Designing a minibinder for a Bacillota lysophospholipid acyltransferase

The starting design is an 87-residue helical minibinder that sits against an arginine-rich face of its target, a lysophospholipid acyltransferase family protein from Bacillota. All structures and binding outcomes here come from computation, not measurement.

Target sequence, possibly one domain of the protein: MFLKCIKVLAKGLMHLLFRFEMDDALVDKKGPFIICANHRSNWDAFAMFLASPMDTYIVGKKELSDIPIIGAFLRAIQMIPVDREGNDIAALRTMRKVLKEGHVLGIFPEGHRYDTRDLSHMKDGVAYLVQKAKVPVYCLYLESDYHFRSTFRVTLRDALPFETFVPYDSRAGRKDIMRLIYNSIYALNSGEEMSHDDSRC

Starting binder: SNNRISKKKYRQIQALLRKIKQAKADGDEEGFEALIDEMVAAIADLGYNARRQIAHAGGVVSDAEDDDEFAAAISQFEQLAEELKEN

Predicted structure:
């Protein structure tokens, strides 16, 4: 599988550009599973791709494939493109196939503030995939200043096995699934943070 | 334009929708999934706006939770295809 060669090159690049600190806890995990992480930079896709030794398919905006270096990387690993404005059945079918074939899917569910339509569909897509593919979710918290040689730290959160999501197996339950994922990424007490409705200010 | 589908493509899409309805009625899950994949392939060469609207309608069909939702989703898809058909 040529993806292993790409992982070696991507790892070398990340260690060149950053003081790259990765939690190795996923090395023993076999697919299928979903990786979810916070998202602040296009370099986050490299970290997500490197989080597991398994073949990992990254979901991202199709415009990213046009960026030099990062776009070449995303094309080489066969990024699953999603459109900004639509719930694209073609993308969802590809994601389900990847998981059905036993592979790993990397998704950035975050982004309410910039592109609510596309990002809302991305969040629904993760919950939809969990419900249909019945897979666990592993959440990562990514930290970096994204400057040359700054620390880039990848922290693995507690696993969210599929049994966590069983109570939320309807369309209405997808909001709860997404809340559980967000709370895991940021290590939040969901009851405490959700009762503070000051995000609206 | 990006908002229209050819008469040939319209007929192809409507034929696929009829097969999808039949597969659902027959309980043929494998056939249903294969027909959804055929629909995805059939819309791949449409103009951006037409493809986006039809892909969304296909998502609603695929996500239907019961027979009433499925019937409504199919009817809306059929209506959308008719609205997008070139004159």
């Amino acid at each position: 599988m040529f993806l292993k060669c790409i992982k070696v090159l991507a790892k070398g690049l990340m260690h060149l550009l950053f003081r790259f600190e990765m939690d190795d806890a996923l090395v023993d995990k076999k697919g299928p599973f979903i990786i979810c992480a916070n998202h602040r930079s296009n370099w986050d896709a490299f970290a997500m791709f490197l989080a597991s030794p398994m073949d990992t398919y990254i979901v991202g905006k199709k415009e990213l494939s046009d960026i030099p270096i990062i776009g070449a990387f995303l094309r080489a690993i066969q990024m699953i493109p999603v459109d900004r404005e639509g719930n694209d059945i073609a993308a969802l079918r590809t994601m389900r196939k990847v998981l059905k074939e036993g592979h790993v899917l990397g998704i950035f569910p975050e982004g309410h503030r910039y592109d609510t339509r596309d990002l809302s569909h991305m969040k629904d897509g993760v919950a939809y995939l969990v419900q249909k593919a019945k897979v666990p979710v592993y959440c990562l918290y990514l930290e970096s200043d994204y400057h040359f040689r700054s620390t880039f730290r990848v922290t693995l959160r507690d696993a969210l096995p599929f049994e966590t999501f069983v109570p939320y197996d309807s369309r209405a339950g997808r909001k709860d699934i997404m809340r559980l994922i967000y709370n895991s990424i940021y290590a939040l007490n969901s009851g405490e943070e959700m009762s503070h409705d000051d995000s609206r200010c | 334009s990006n908002n229209r589908i050819s008469k040939k493509k319209y007929r192809q899409i409507q034929a696929l929708l009829r097969k999808i309805k039949q597969a659902k009625a027959d309980g043929d899950e494998e056939g249903f999934e294969a027909l959804i994949d055929e629909m995805v392939a059939a819309i791949a060469d449409l103009g951006y706006n037409a493809r986006r609207q039809i892909a969304h309608a296909g998502g609603v069909v695929s996500d239907a939770e019961d027979d009433d939702e499925f019937a409504a989703a199919i009817s809306q898809f059929e209506q959308l295809a008719e609205e997008l058909k070139e004159n």

On binder helix 2, E33 and D37 pair with target arginines, I36 leans on target R93, and V40 rests against target I89 and A90. On helix 3, R51 and R52 pair with target D88 and E85, respectively. Binder D63, E65 and E69 gather around target R171. Each design below is made from the reference, the best design so far, and compared with it.

Q: On binder helix 3, R51 forms a salt bridge with target D88, and G59 grazes target I89. What does R51->E/G59->S do?

A: Computed binding goes down sharply, and no reliable complex emerges. Glutamate may be repelled by target D88, or serine may suit the nonpolar I89 poorly, but the two effects cannot be separated.

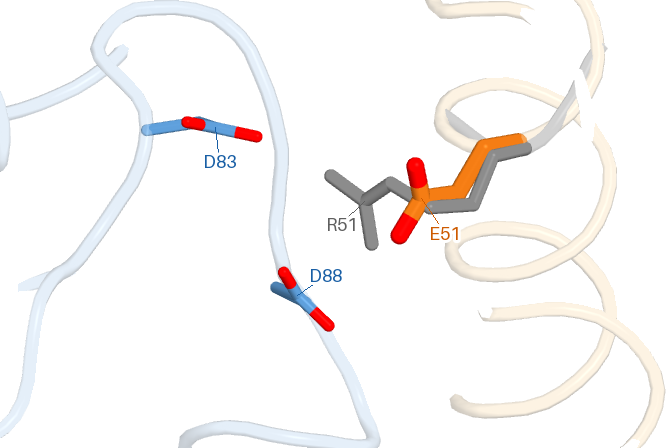
R51->E overlaid on the earlier pose near target D83 and D88, with the old side chain gray, the new one orange and target residues blue. Dashes in these pictures mark polar contacts in a single prediction; the text follows the consensus of the predictions, so the two can differ.

Q: Binder D63, on helix 3, touches target Y128, pairs with R171 and R174, and makes a backbone hydrogen bond with R171. How does D63->P fare?

A: It is predicted to be very damaging, leaving the binder's placement uncertain. Proline removes the charge and probably distorts the helix too.

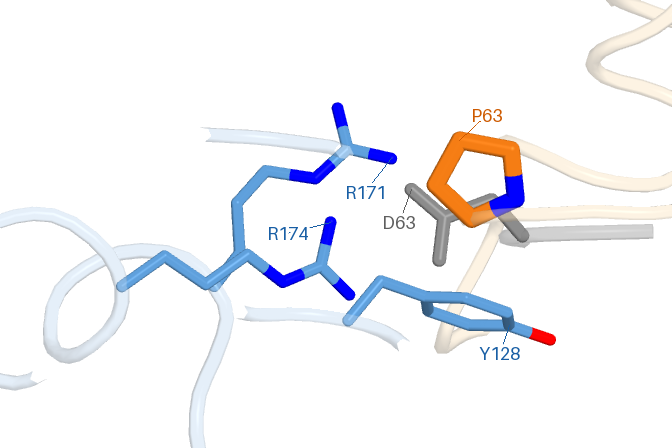
D63->P beside target Y128, R171 and R174.

Q: Binder D37, on helix 2, forms a salt bridge with target R93. What follows from D37->Q?

A: A large predicted loss follows, with no dependable binding arrangement. A neutral amide is probably a poor substitute for an acid facing arginine.

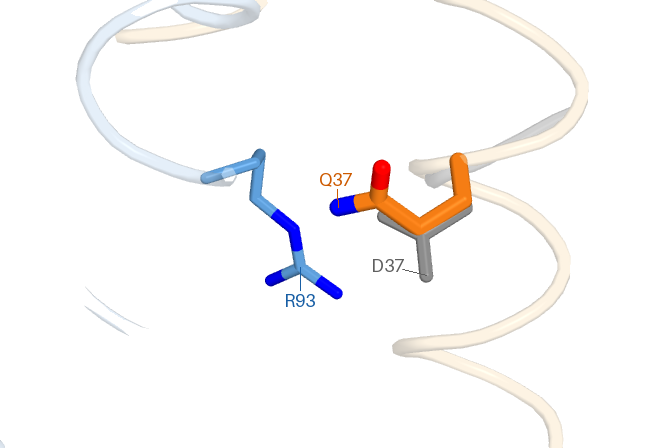
D37->Q overlaid on the earlier pose near target R93.

Q: Binder E65, in a loop, lies against target R171 and hydrogen-bonds to its backbone. What is the effect of E65->S?

A: The design is far less likely to bind, by the model, and has no clear placement. Serine is uncharged and probably too short to keep those contacts.

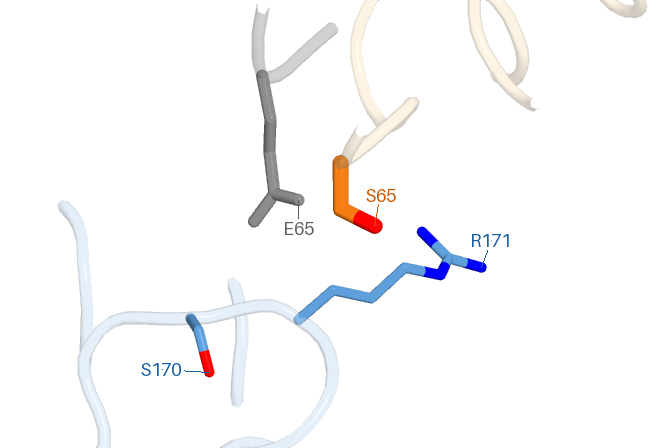
E65->S beside target S170 and R171.

Q: How does R51->K, at the binder's salt bridge to target D88, compare?

A: It is predicted to be tolerated, with binding about the same, so the start remains the reference. Lysine holds no lasting target contact, which suggests that this bridge is dispensable.

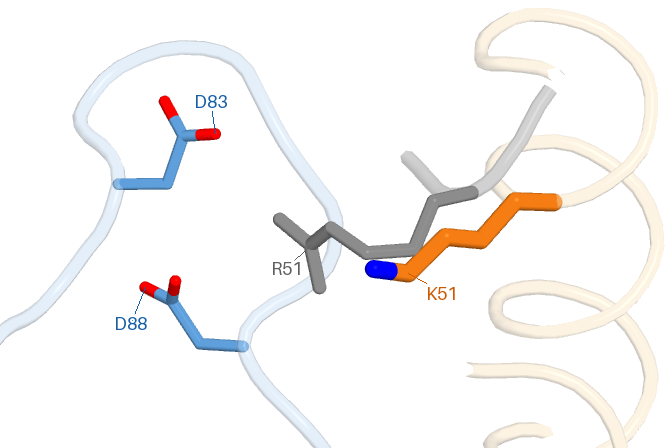
R51->K near target D83 and D88.

Q: Binder G58, on helix 3, only brushes target I89. What happens with G58->L?

A: Computed binding goes up greatly, and this design becomes the reference. Leucine settles against target I89, and binder E65 gains a salt bridge with target R171. Covering a nonpolar side chain probably helps, and leucine may also steady the helix better than flexible glycine.

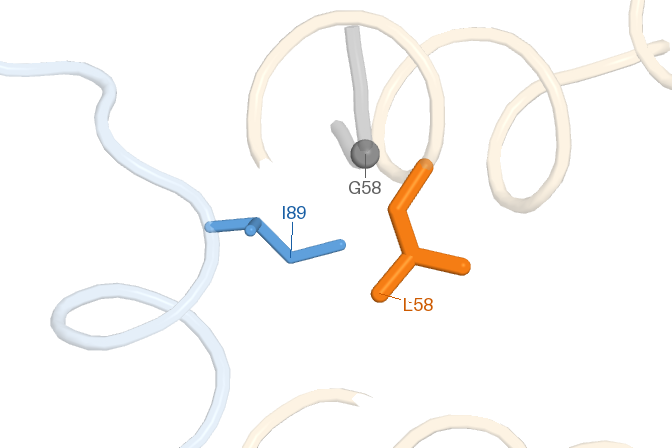
G58->L beside target I89.

Q: Binder E33, on helix 2, pairs with target R93 and R96 and makes a backbone hydrogen bond with R93, while E65 pairs with target R171. What does E33->L/E65->K do?

A: It is expected to hurt badly, and no convincing complex forms. Two acids facing arginines disappear, and lysine may add repulsion, though each replacement's share is unknown.

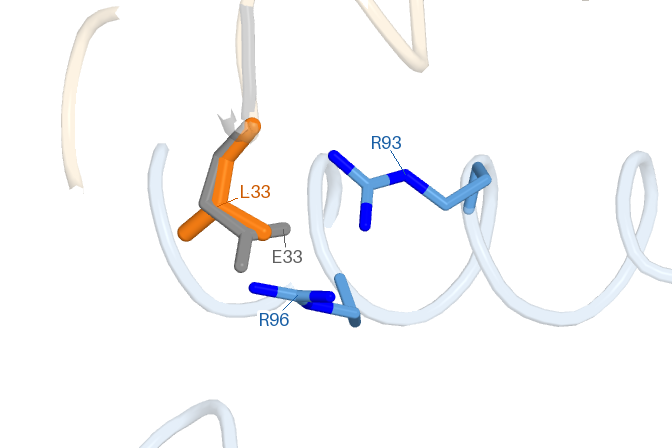
E33->L overlaid on the earlier pose near target R93 and R96.

Q: What about E33->Y/E65->S, at the same two arginine-facing binder positions?

A: The predicted loss is again large, with no settled placement. Neither new residue is positive, so losing the acids' contacts seems sufficient. E65->S alone is already predicted to damage the starting design.

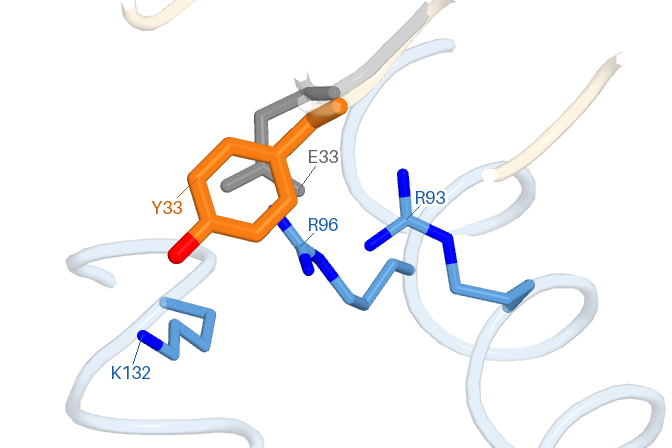
E33->Y overlaid on the earlier pose near target R93, R96 and K132.

Q: On binder helix 3, A55 skims target I89, while D63 now pairs with target R174 and keeps its backbone hydrogen bond with R171. How does A55->Y/D63->Q fare?

A: Computed binding goes down. Binder Y55 lies against target I89 and A90, while Q63 touches target Y128 and keeps the hydrogen bond but loses the salt bridge. Binder L58 also loses contact with target I89. The missing charge, crowding around I89, or both could be responsible.

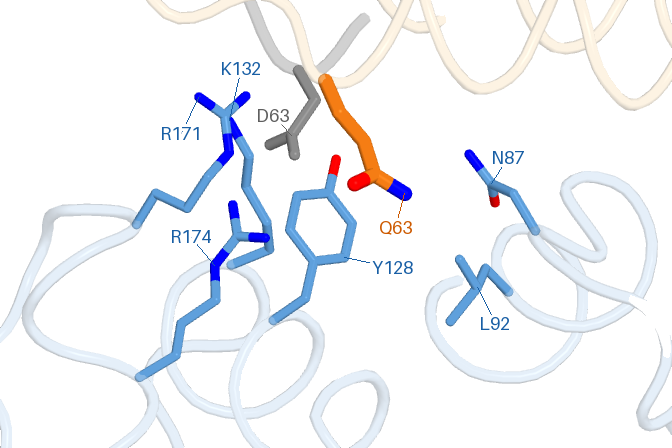
D63->Q among target Y128, K132, R171 and R174.

Q: Binder E33 bridges target R93 and R96. What does E33->Q do?

A: It is predicted to be severely damaging, and the binder cannot be placed reliably. Glutamine nearly matches glutamate in shape, so the negative charge is probably what matters.

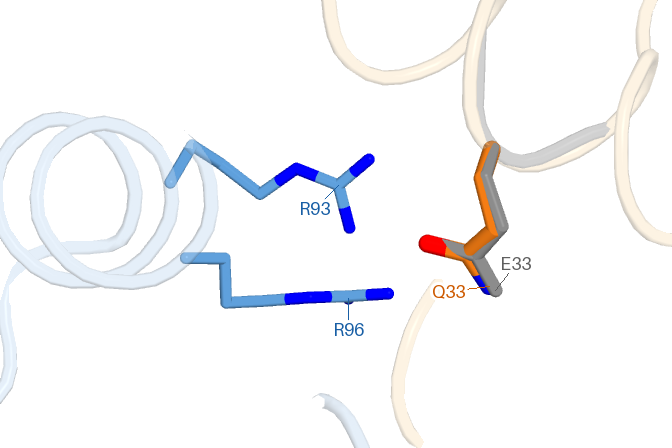
E33->Q overlaid on the earlier pose near target R93 and R96.

Q: Binder D37 pairs with target R93. What comes of lengthening it by one carbon with D37->E?

A: Computed binding falls steeply. Binder E37 still pairs with target R93 and also rests against it, and binder R51 gains a bridge to target D83. However, binder E33 loses its backbone hydrogen bond with R93. The longer acid may disturb the local geometry, although these contacts hardly explain so large a loss.

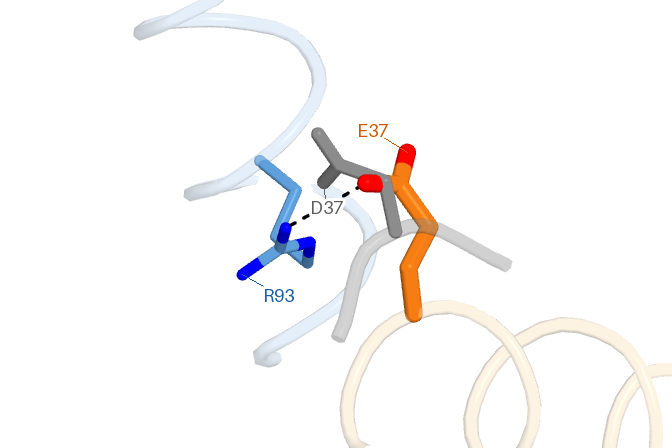
D37->E beside target R93.

Q: Binder D63 has a salt bridge to target R174 and a backbone hydrogen bond with R171. How does D63->Y compare?

A: By the model, this design is much less likely to bind. Tyrosine contacts target L92 and Y128 and keeps the hydrogen bond, while binder E65 takes up a bridge to R174. Binder L58 comes away from target I89. The ring's contacts apparently cannot offset the lost acid and disturbed packing.

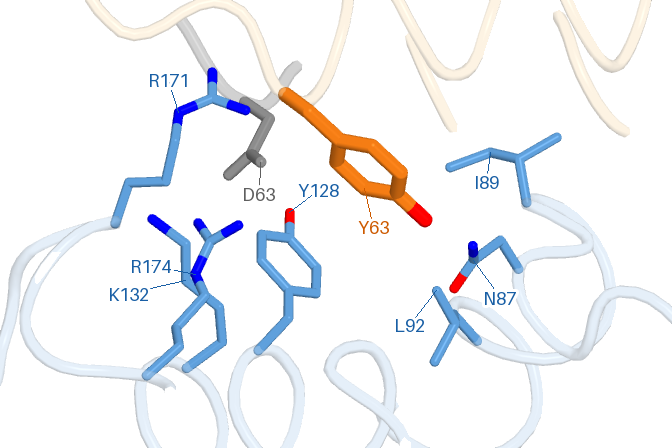
D63->Y among target L92, Y128, R171 and R174.

Q: What does E33->Y do by itself, where the binder's glutamate meets target R93 and R96?

A: It brings a large predicted loss and no trustworthy complex. With binder E65 intact, this supports the inference that position 33 needs its charge.

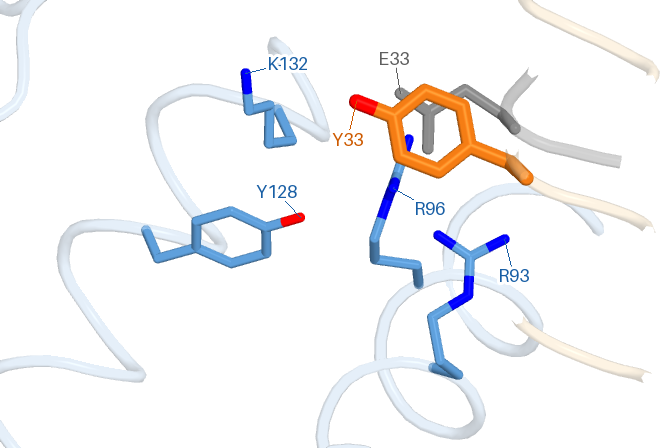
E33->Y near target R93, R96, Y128 and K132.

Q: Binder G59, on helix 3, makes only glancing contact with target I89. What is the effect of G59->F?

A: It is expected to help, and it joins L58 in the new reference. Phenylalanine nestles against target I89, L92 and Y128, probably filling a hydrophobic patch that glycine leaves open.

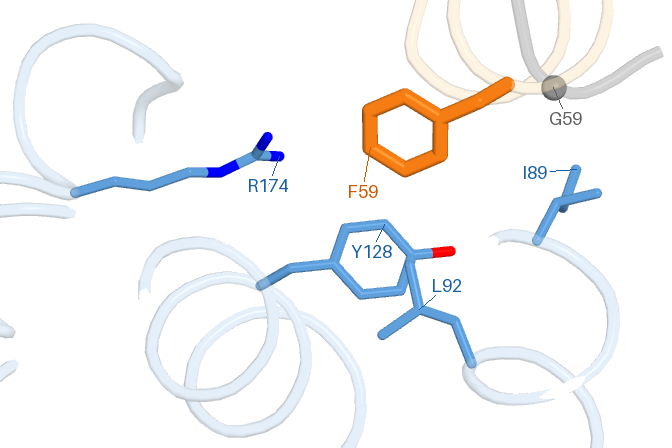
G59->F among target I89, L92, Y128 and R174.

Q: Binder R51 now has no persistent target contact, while E69, on helix 4, pairs with target R171. What happens with R51->V/E69->W?

A: Computed binding drops far below the reference, and the placement becomes uncertain. Losing the bridge to R171 is a plausible cause, but valine also suits helices poorly, and neither replacement is tested alone.

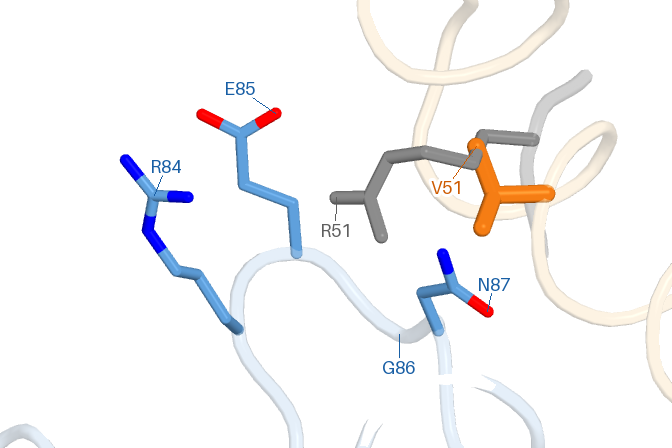
R51->V overlaid on the earlier pose near target R84, E85, G86 and N87.

Q: Binder R51 lacks a regular partner, and D63 pairs with both target R171 and R174 in this reference. How does R51->Y/D63->E fare?

A: Predicted binding is essentially unchanged, so the reference stays. Binder Y51 touches and hydrogen-bonds to target D88. Binder E63 pairs with target K132 and R174, lies against Y128 and R171, and keeps the backbone hydrogen bond. Retaining an acid probably explains the tolerance, though the extra contacts bring no net benefit.

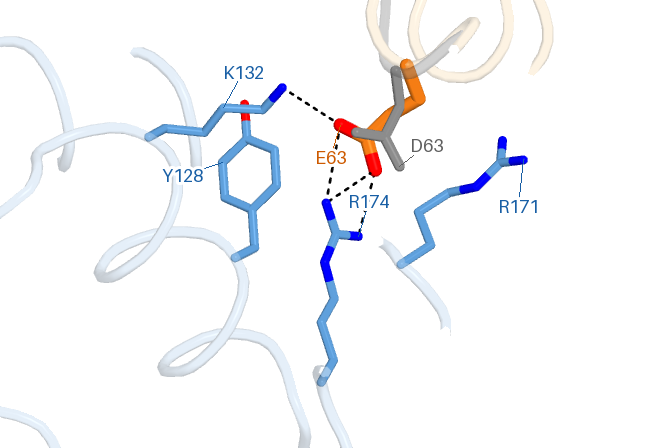
D63->E among target Y128, K132, R171 and R174.

Q: On binder helix 3, Y48 lightly touches target D83 and E85, and A55 grazes target N87 and I89. What does Y48->N/A55->G do?

A: The pair is predicted to be advantageous and is carried forward. Binder N48 has no consistent target contact, and G55 only brushes target I89. The contacts do not explain the gain, and neither replacement can be credited alone.

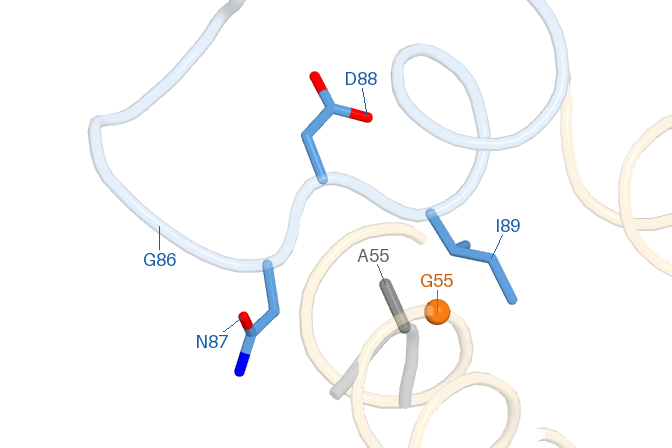
A55->G near target G86, N87, D88 and I89.

The best design overall carries Y48->N/A55->G/G58->L/G59->F. Its computed binding is far above that of the start, and its interface is modelled with confidence.

Final binder: SNNRISKKKYRQIQALLRKIKQAKADGDEEGFEALIDEMVAAIADLGNNARRQIGHALFVVSDAEDDDEFAAAISQFEQLAEELKEN

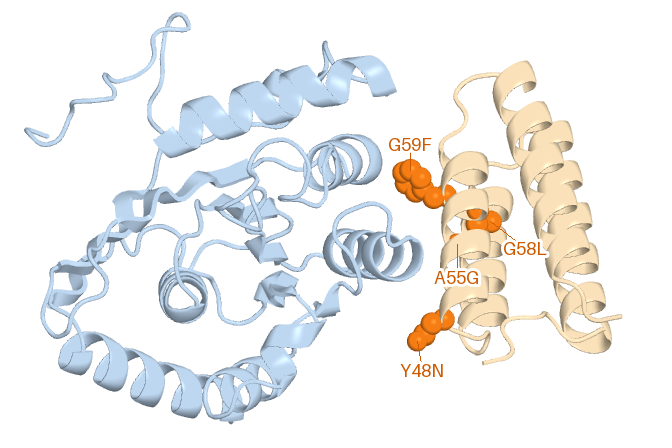
The final complex, with the target pale blue, the binder pale orange and side chains that differ from the start as orange spheres.

The predictions favor a hydrophobic center flanked by two groups of acids. At the center, binder L58 and F59 supply large nonpolar side chains to the patch of target I89, L92 and Y128, with V40 covering target I89 and A90. On one side, binder E33 and D37 engage target R93, with I36 alongside and E33 also reaching R96. Position 33 favors glutamate over every neutral residue tried, and position 37 favors aspartate even over glutamate.

On the other side, binder D63, E65 and E69 surround target R171, and D63 also reaches R174. Glutamate appears acceptable at 63, though that evidence, like the evidence for E69, comes from a paired replacement. Binder position 51 seems more permissive, and the smaller N48 and G55 are favored together.

The predictions argue against neutralizing or reversing the acids, placing proline at binder position 63, or adding bulk that may pull binder L58 away from target I89.